Nanobody design against a MerR family transcriptional regulator from Aurantimonas

Target sequence, possibly a single domain of the protein: MNLAIGDLSRRTGVKIPTIRYYEEIGLLPAPPRSAGNRRLYGEAHLRRLGFVRHARELGFDIEAIRELLDLAGHPTRPCAKADEIATAHLADIDRKRSEEHTS

Starting nanobody, numbered sequentially along the chain: QVKLQQSGGGLVQPGGSLRLSCAASESTSIPLQMGWYRQAPGNQRELVATINLLGDTNYADSVKGRFTISRDNAKNTVYLQMNNLEPGDTAVYYCNLLTVGASLRFSSYWGQGTQVTVSS

The two are predicted to dock like this:
Amino acid sequence: MNLAIGDLSRRTGVKIPTIRYYEEIGLLPAPPRSAGNRRLYGEAHLRRLGFVRHARELGFDIEAIRELLDLAGHPTRPCAKADEIATAHLADIDRKRSEEHTS
Amino acid sequence: QVKLQQSGGGLVQPGGSLRLSCAASESTSIPLQMGWYRQAPGNQRELVATINLLGDTNYADSVKGRFTISRDNAKNTVYLQMNNLEPGDTAVYYCNLLTVGASLRFSSYWGQGTQVTVSS
């Protein structure tokens, strides 16, 4: 997938100056360039920018978004975190069911 | 509070296929990772597959090449395509959602479970 910046903007709803700002601050990786020196954005840029847009809509600031992207990019941390919370949450569900049954 | 709606399980013969679905109702938190776990009677729950917000996937060794996890971000739904099913795949399958809110607080949610039975 090779998108021009205008296509990326239309698909994500993020204005072109904002896309360029995100590149400048490292939130979006620099895209490769075509022979005509135009930015070529791929599917990974589309997914990452869509995430950034969504997080901003939910009130996350840039530093928080950077932390979330760093976490998501680590191959094992999200999986390990999910397992940890999953075990605790399942035990909590069992406790709540017992409380509901007795109340 | 996030609700997870699972569907798609059932009874299938060895070599068969099933597709599981799990739709999340979350509106105020970021879905960092969605995934599938399974638990057979007398066993500990085990990881089957995960997909993170960037599309990266991870699979248990026992299902690599046979199972495929995918996600539809617009529908906030995760899928598990299970091919070439074996009797050892018989278990209750649970979808899981790991979220984070604006305060960087993590939460984990579970579906109700769906039975998958592989039997001749």
């Amino acid at each position: 997938m090779n998108l021009a910046i205008g296509d990326l903007s239309r698909r994500t709803g993020v204005k072109i100056p904002t896309i360029r700002y995100y590149e400048e601050i490292g939130l979006l990786p620099a895209p490769p360039r075509s022979a005509g020196n135009r930015r070529l954005y791929g599917e990974a840029h589309l997914r990452r920018l869509g995430f950034v847009r969504h997080a901003r809509e939910l009130g996350f600031d840039i530093e928080a978004i950077r932390e979330l992207l760093d976490l998501a990019g680590h191959p094992t941390r999200p999986c390990a975190k999910a397992d940890e919370i999953a075990t605790a949450h399942l035990a909590d569900i069992d406790r709540k069911r017992s409380e509901e049954h007795t109340s | 509070q996030v609700k997870l709606q699972q569907s798609g399980g059932g009874l299938v013969q060895p070599g068969g296929s099933l597709r599981l679905s799990c739709a999340a109702s979350e509106s105020t938190s970021i879905p960092l990772q969605m995934g599938w776990y399974r638990q057979a009677p007398g066993n500990q729950r085990e990881l089957v597959a995960t997909i993170n917000l960037l599309g990266d996937t991870n699979y248990a060794d026992s299902v690599k090449g046979r199972f495929t996890i995918s996600r539809d971000n617009a529908k906030n739904t995760v899928y598990l395509q299970m091919n070439n099913l074996e009797p050892g795949d018989t278990a209750v399958y649970y979808c899981n959602l790991l979220t984070v809110g604006a305060s960087l607080r993590f939460s984990s949610y579970w579906g109700q479970g769906t039975q998958v039975t592989v039997s001749s």

Nothing here was measured experimentally; all structures and binding effects are computational predictions.

1. The first step substituted L to G at position 104, in the binder's CDR3. The starting design had no reliable pose, so the leucine's partners were unknown. Compared with that template, the variant showed a predicted loss of affinity and was discarded. It could not be placed reliably either, so no contacts explained the result, though glycine removes a hydrophobic side chain and loosens the backbone.

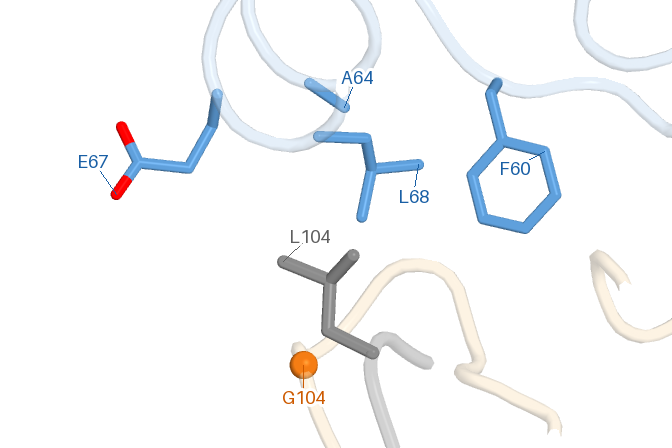
L to G at binder position 104 with target F60, A64, E67 and L68, showing the old side chain in gray, the new in orange and the target's residues in blue. Each close-up shows one of several predicted models, with close polar atoms joined by dashes; the discussion ignores those that don't recur across predictions.

2. Next came L to F at position 32, in CDR1, where the leucine likewise had no assignable contacts. The substitution was predicted to enhance affinity, and this design became the template. The binder now had a credible pose, with F32 against target L68, L71 and A72. The broad aromatic ring probably covered this nonpolar stretch of helix better than leucine could.

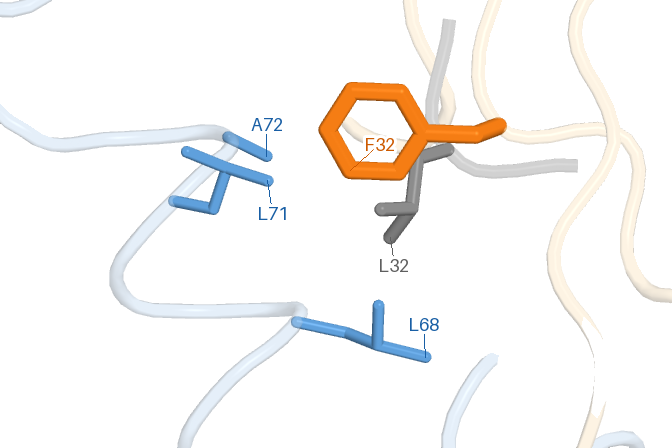
L to F at binder position 32, with target L68, L71 and A72.

3. S to Q at position 108 replaced a CDR3 serine that lay against target A86 and hydrogen-bonded to its backbone. The computed result was a gain in binding, and Q108 was carried forward. The glutamine lost the hydrogen bond and only grazed A86, so the contacts did not account for the improvement.

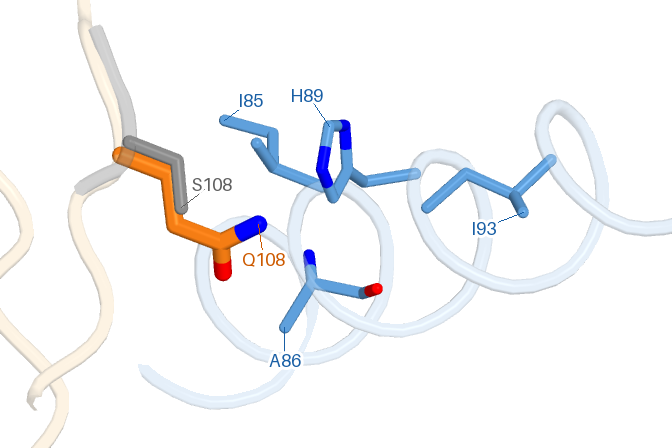
S to Q at binder position 108, with target I85, A86, H89 and I93.

4. In CDR2, L to N at position 53 changed a leucine that rested on target F51 and A72. Relative to the template, predicted affinity fell sharply, and the leucine was kept. The variant no longer had a dependable pose. Asparagine is close to leucine in size, but its amide needs hydrogen-bonding partners, which these nonpolar side chains could not supply.

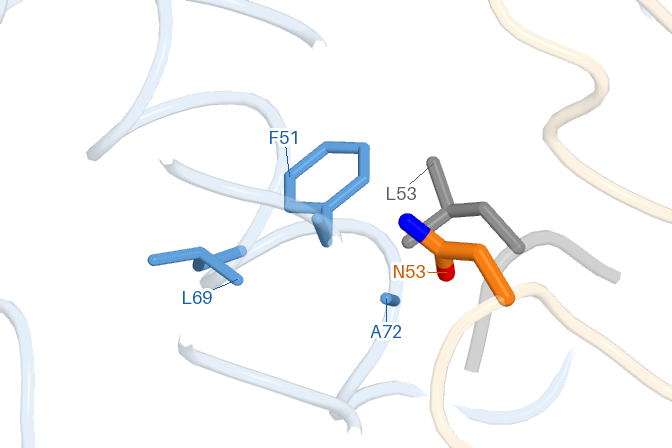
L to N at binder position 53, with target F51, L69 and A72.

5. I to D at position 30 altered a CDR1 isoleucine nestled among target F51, A55 and F60. The substitution reduced modelled affinity and was dropped. The pose shifted, and D30 touched and hydrogen-bonded to target H54. Binder L54, N58 and L98 picked up target F51, P75 and C79, respectively, while binder L53 and L54 left target A72 and binder A102 left target F60. Burying a carboxylate in the isoleucine's hydrophobic site was probably too costly, and the new contacts did not appear to compensate.

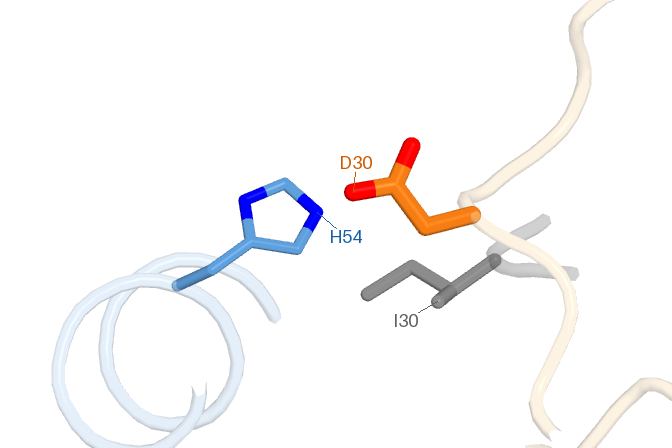
I to D at binder position 30, with target H54 and the old binder superposed on the new pose.

6. N to I at position 52 exchanged a CDR2 asparagine that hydrogen-bonded to the backbone of target A72. The prediction was essentially no change in binding, and the template stood. I52 only brushed target A72 and P75. Either the hydrogen bond was worth little or the light nonpolar contact made up for it.

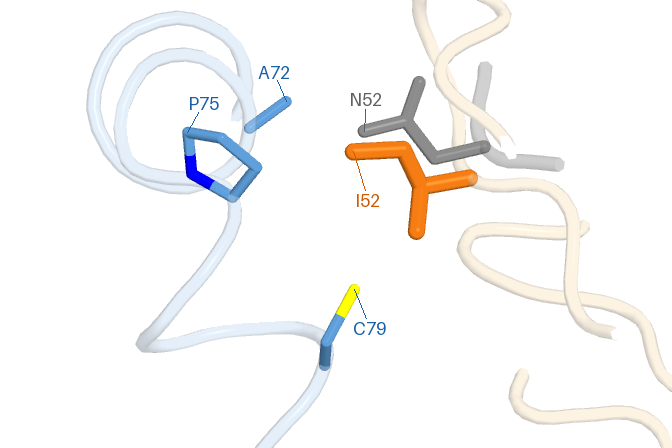
N to I at binder position 52, with target A72, P75 and C79.

7. This step combined S to Y at position 27 and F to W at position 32, in CDR1, with F to Y at position 106, in CDR3. S27 had no consistent partner, F32 covered target L68, L71 and A72, and F106 leaned on target L71. Against the template, the variant showed a large predicted loss of affinity, and all three substitutions were rejected. No reliable pose remained. Each added bulk, so crowding was plausible, but this step could not single out a cause.

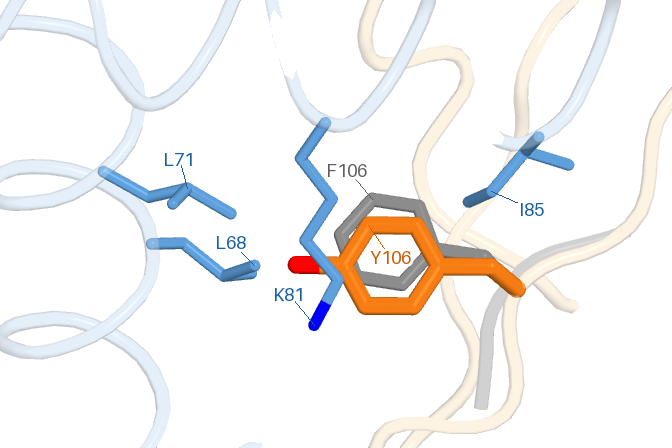
F to Y at binder position 106, with target L68, L71, K81 and I85 and the variant superposed on the earlier design's pose.

8. F to Y at position 106 was then made alone, on the ring that contacted target L71. It was predicted to reduce affinity and was not retained. Y106 lay against target I85 instead, perhaps because its hydroxyl suited the site beside L71 poorly. The loss was smaller than in step 7, suggesting that one or both CDR1 substitutions had added to the damage there.

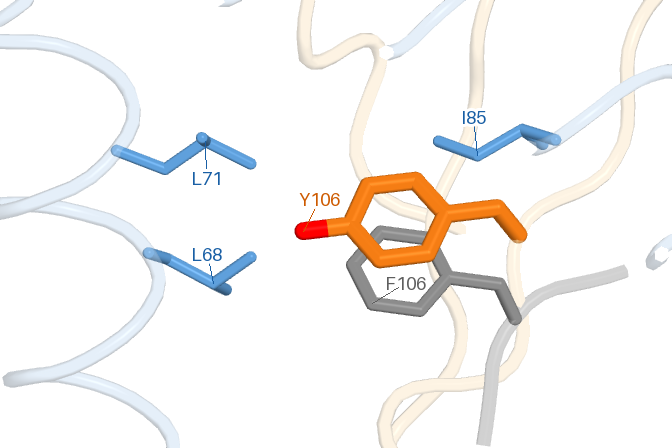
F to Y at binder position 106, with target L68, L71 and I85.

9. G to N at position 101 changed a CDR3 glycine in marginal contact with target F60. The calculation gave a gain in binding, and the variant became the template. N101 was just as marginal against F60, but binder I30 now also reached target L58. The benefit may have been indirect, with a less flexible CDR3 helping the neighbouring CDR1 to settle.

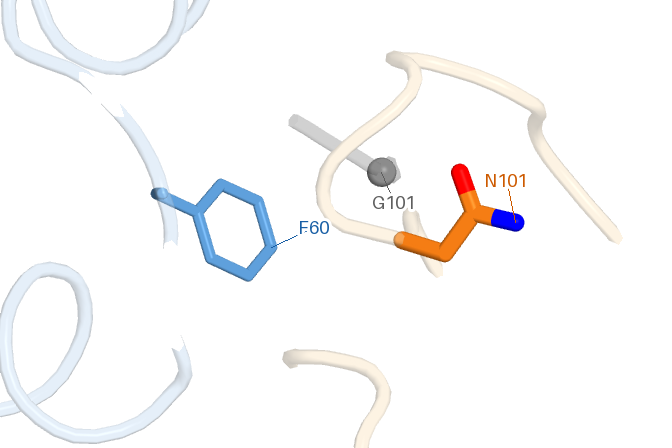
G to N at binder position 101, with target F60.

10. N to T at position 58 involved a CDR2 residue with no persistent target contact. Predicted affinity was about the same as the template's, and the asparagine stayed. T58 found no steady partner either, as one might expect when small polar residues are exchanged outside the contact surface.

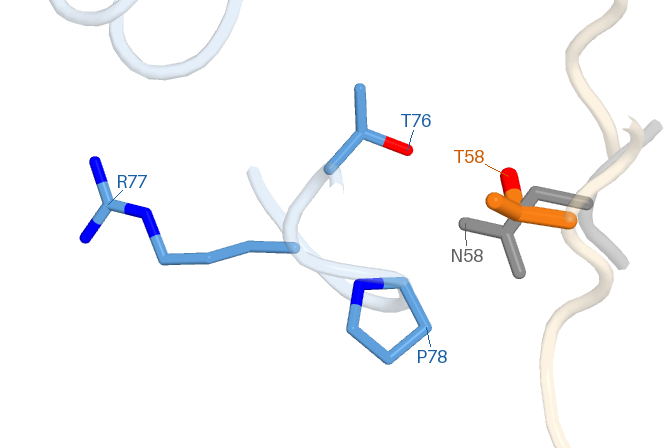
N to T at binder position 58, with target T76, R77 and P78.

11. T to S at position 28 removed a methyl group from a CDR1 threonine that skimmed target L58 and F60. The substitution was neutral for computed affinity and was not adopted. The pose moved, and S28 kept only a glancing contact with L58. The methyl group apparently contributed little.

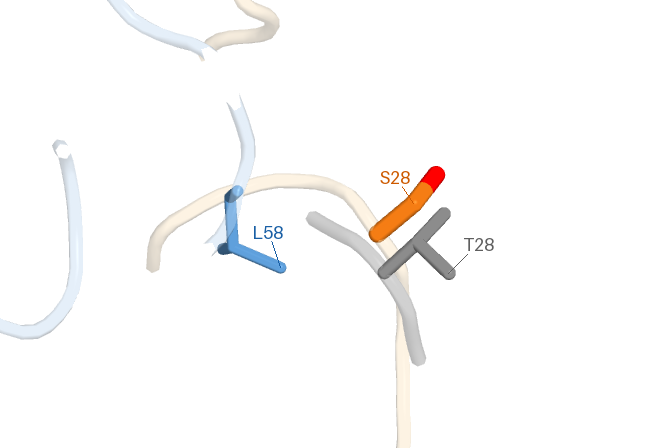
T to S at binder position 28, with target L58.

12. Three substitutions came together: T to G at position 28 and S to V at position 29, in CDR1, and A to P at position 102, in CDR3. T28 lightly touched target L58 and F60, S29 had no stable partner, and A102 sat against target F60. Binding was predicted to improve, and all three entered the template. G28 and V29 each grazed target L58, while P102 lay across target G59 and F60. Binder I30 also gained target H54, and binder V100 gained target F60. Proline may have stiffened CDR3 while glycine and valine let CDR1 fit more closely, but their contributions could not be separated.

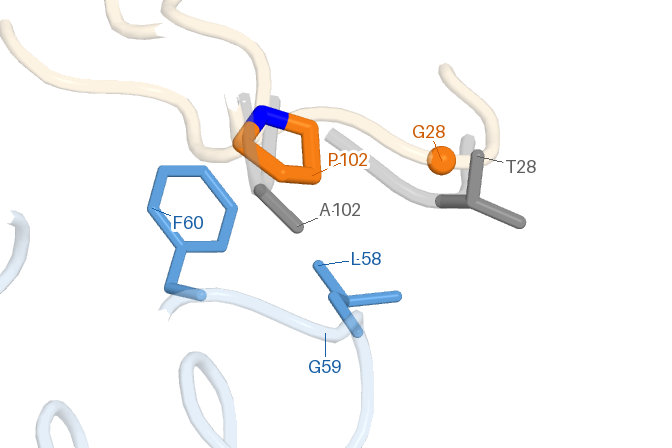
A to P at binder position 102 and T to G at position 28, with target L58, G59 and F60 and the old binder superposed on the new pose.

13. S to R at position 103 replaced a CDR3 serine that made no lasting contact with the target. Compared with the template, the variant showed no real change in predicted affinity, so the serine remained. Although the pose shifted, R103 engaged nothing consistently. Its long, charged side chain presumably stayed in solvent.

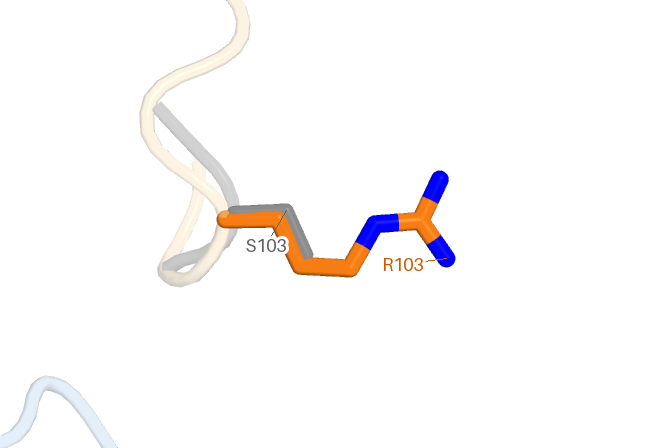
S to R at binder position 103, with no target residue near enough to be drawn.

14. F to A at position 32 removed the CDR1 ring that spanned target L68, L71 and A72. The substitution lowered modelled affinity and was set aside. A32 had no steady contact, the pose changed, and binder I30 lost target H54. A methyl group was probably too short to reach the helix, leaving CDR1 less well anchored.

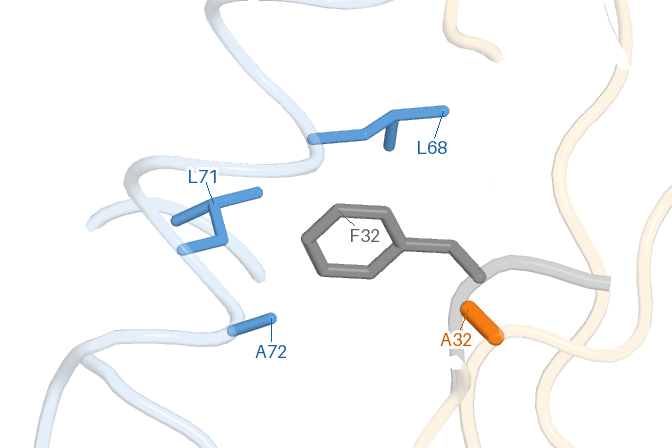
F to A at binder position 32, with target L68, L71 and A72.

15. F to S at position 106 again changed the CDR3 partner of target L71. The prediction was a loss of binding, and the template was unchanged. In a shifted pose, S106 touched target L90 and hydrogen-bonded to target D94 through both backbone and side chain. Binder Y37, L47 and L98 gained target D83, A82 and L90, respectively. These additions seemed not to repay the loss of the ring against L71.

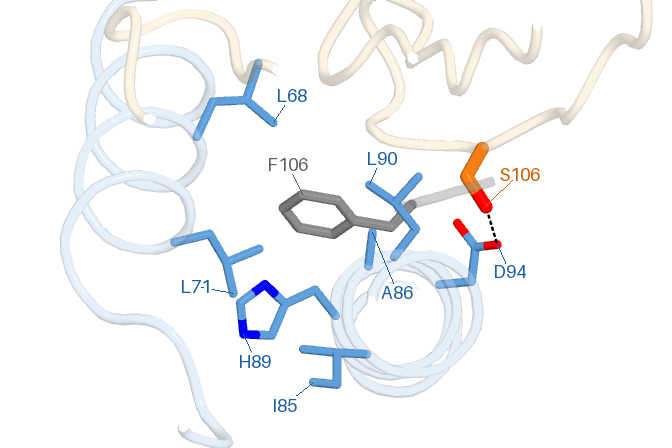
F to S at binder position 106, with target L68, L71, I85, A86, H89, L90 and D94.

16. F to L at position 32 put the starting residue back in place of the ring contacting target L68, L71 and A72. Predicted affinity fell below the template's, and F32 was retained. L32 reached only L71, and the pose shifted, bringing binder L98 to target P78 and binder F106 to target K81. As steps 2 and 14 had suggested, a smaller nonpolar side chain seemed unable to cover this patch.

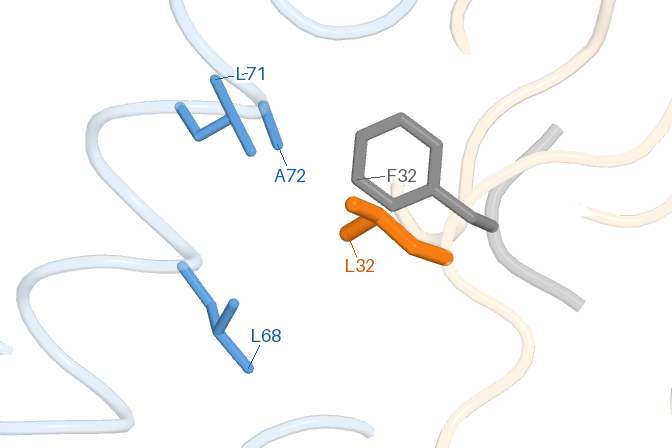
F to L at binder position 32, with target L68, L71 and A72.

17. F to V at position 106 exchanged the ring on target L71 for a short, branched side chain. This substitution was predicted to reduce affinity greatly and was rejected. V106 met target L90 and I93 instead, binder Q33 hydrogen-bonded to target H89, and binder L47 reached target I85. Tyrosine, serine and valine had all lost L71, suggesting that the site needed both the reach and the nonpolar ring of phenylalanine. The contacts did not explain why valine fared worst.

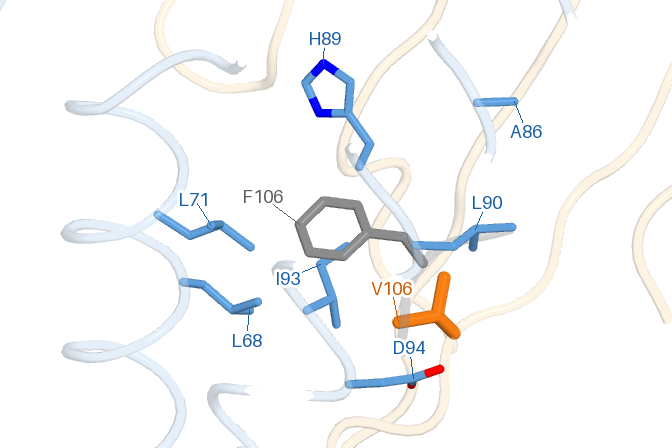
F to V at binder position 106, with target L68, L71, A86, H89, L90, I93 and D94.

The best design was the template from step 12, carrying G28, V29, F32, N101, P102 and Q108. It was predicted to bind far better than the starting nanobody, with moderate confidence in the modelled interface.

Its sequence: QVKLQQSGGGLVQPGGSLRLSCAASESGVIPFQMGWYRQAPGNQRELVATINLLGDTNYADSVKGRFTISRDNAKNTVYLQMNNLEPGDTAVYYCNLLTVNPSLRFSQYWGQGTQVTVSS

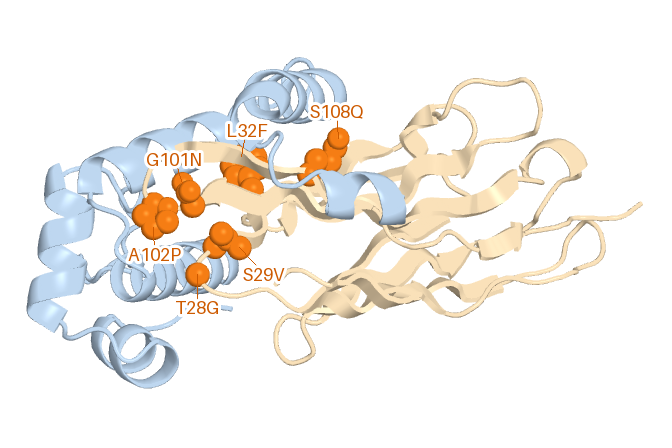
The whole final complex, with the target in pale blue, the binder in pale orange and side chains that differ from the start as orange spheres.

For this target, the predictions favored a largely hydrophobic binding surface. The best-supported positions were binder I30, against target F51, H54, A55, L58 and F60; binder F32, across target L68, L71 and A72; binder L53, on target F51 and A72; and binder F106, on target L71. Positions 30 and 53 called for branched aliphatic side chains, and positions 32 and 106 for phenylalanine.

CDR3 extended that surface, with V100 on target F60 and L68, P102 on target G59 and F60, L104 on target A64, E67 and L68, and L98 on target A86. Binder L54 lay against target R48 and A72, with a backbone hydrogen bond to target R47, and framework L47 met target C79. Of these, only L104 was replaced on its own. N101 and Q108 were favored despite little direct contact, while binder positions 52, 58 and 103 tolerated the substitutions tried.

The predictions argued against polar or charged residues at binder positions 30 and 53, smaller side chains at 32 and 106, tyrosine at 106 and glycine at 104. They also argued against trading nonpolar packing for hydrogen bonds, since both variants that did so through the new side chain were predicted to bind less well.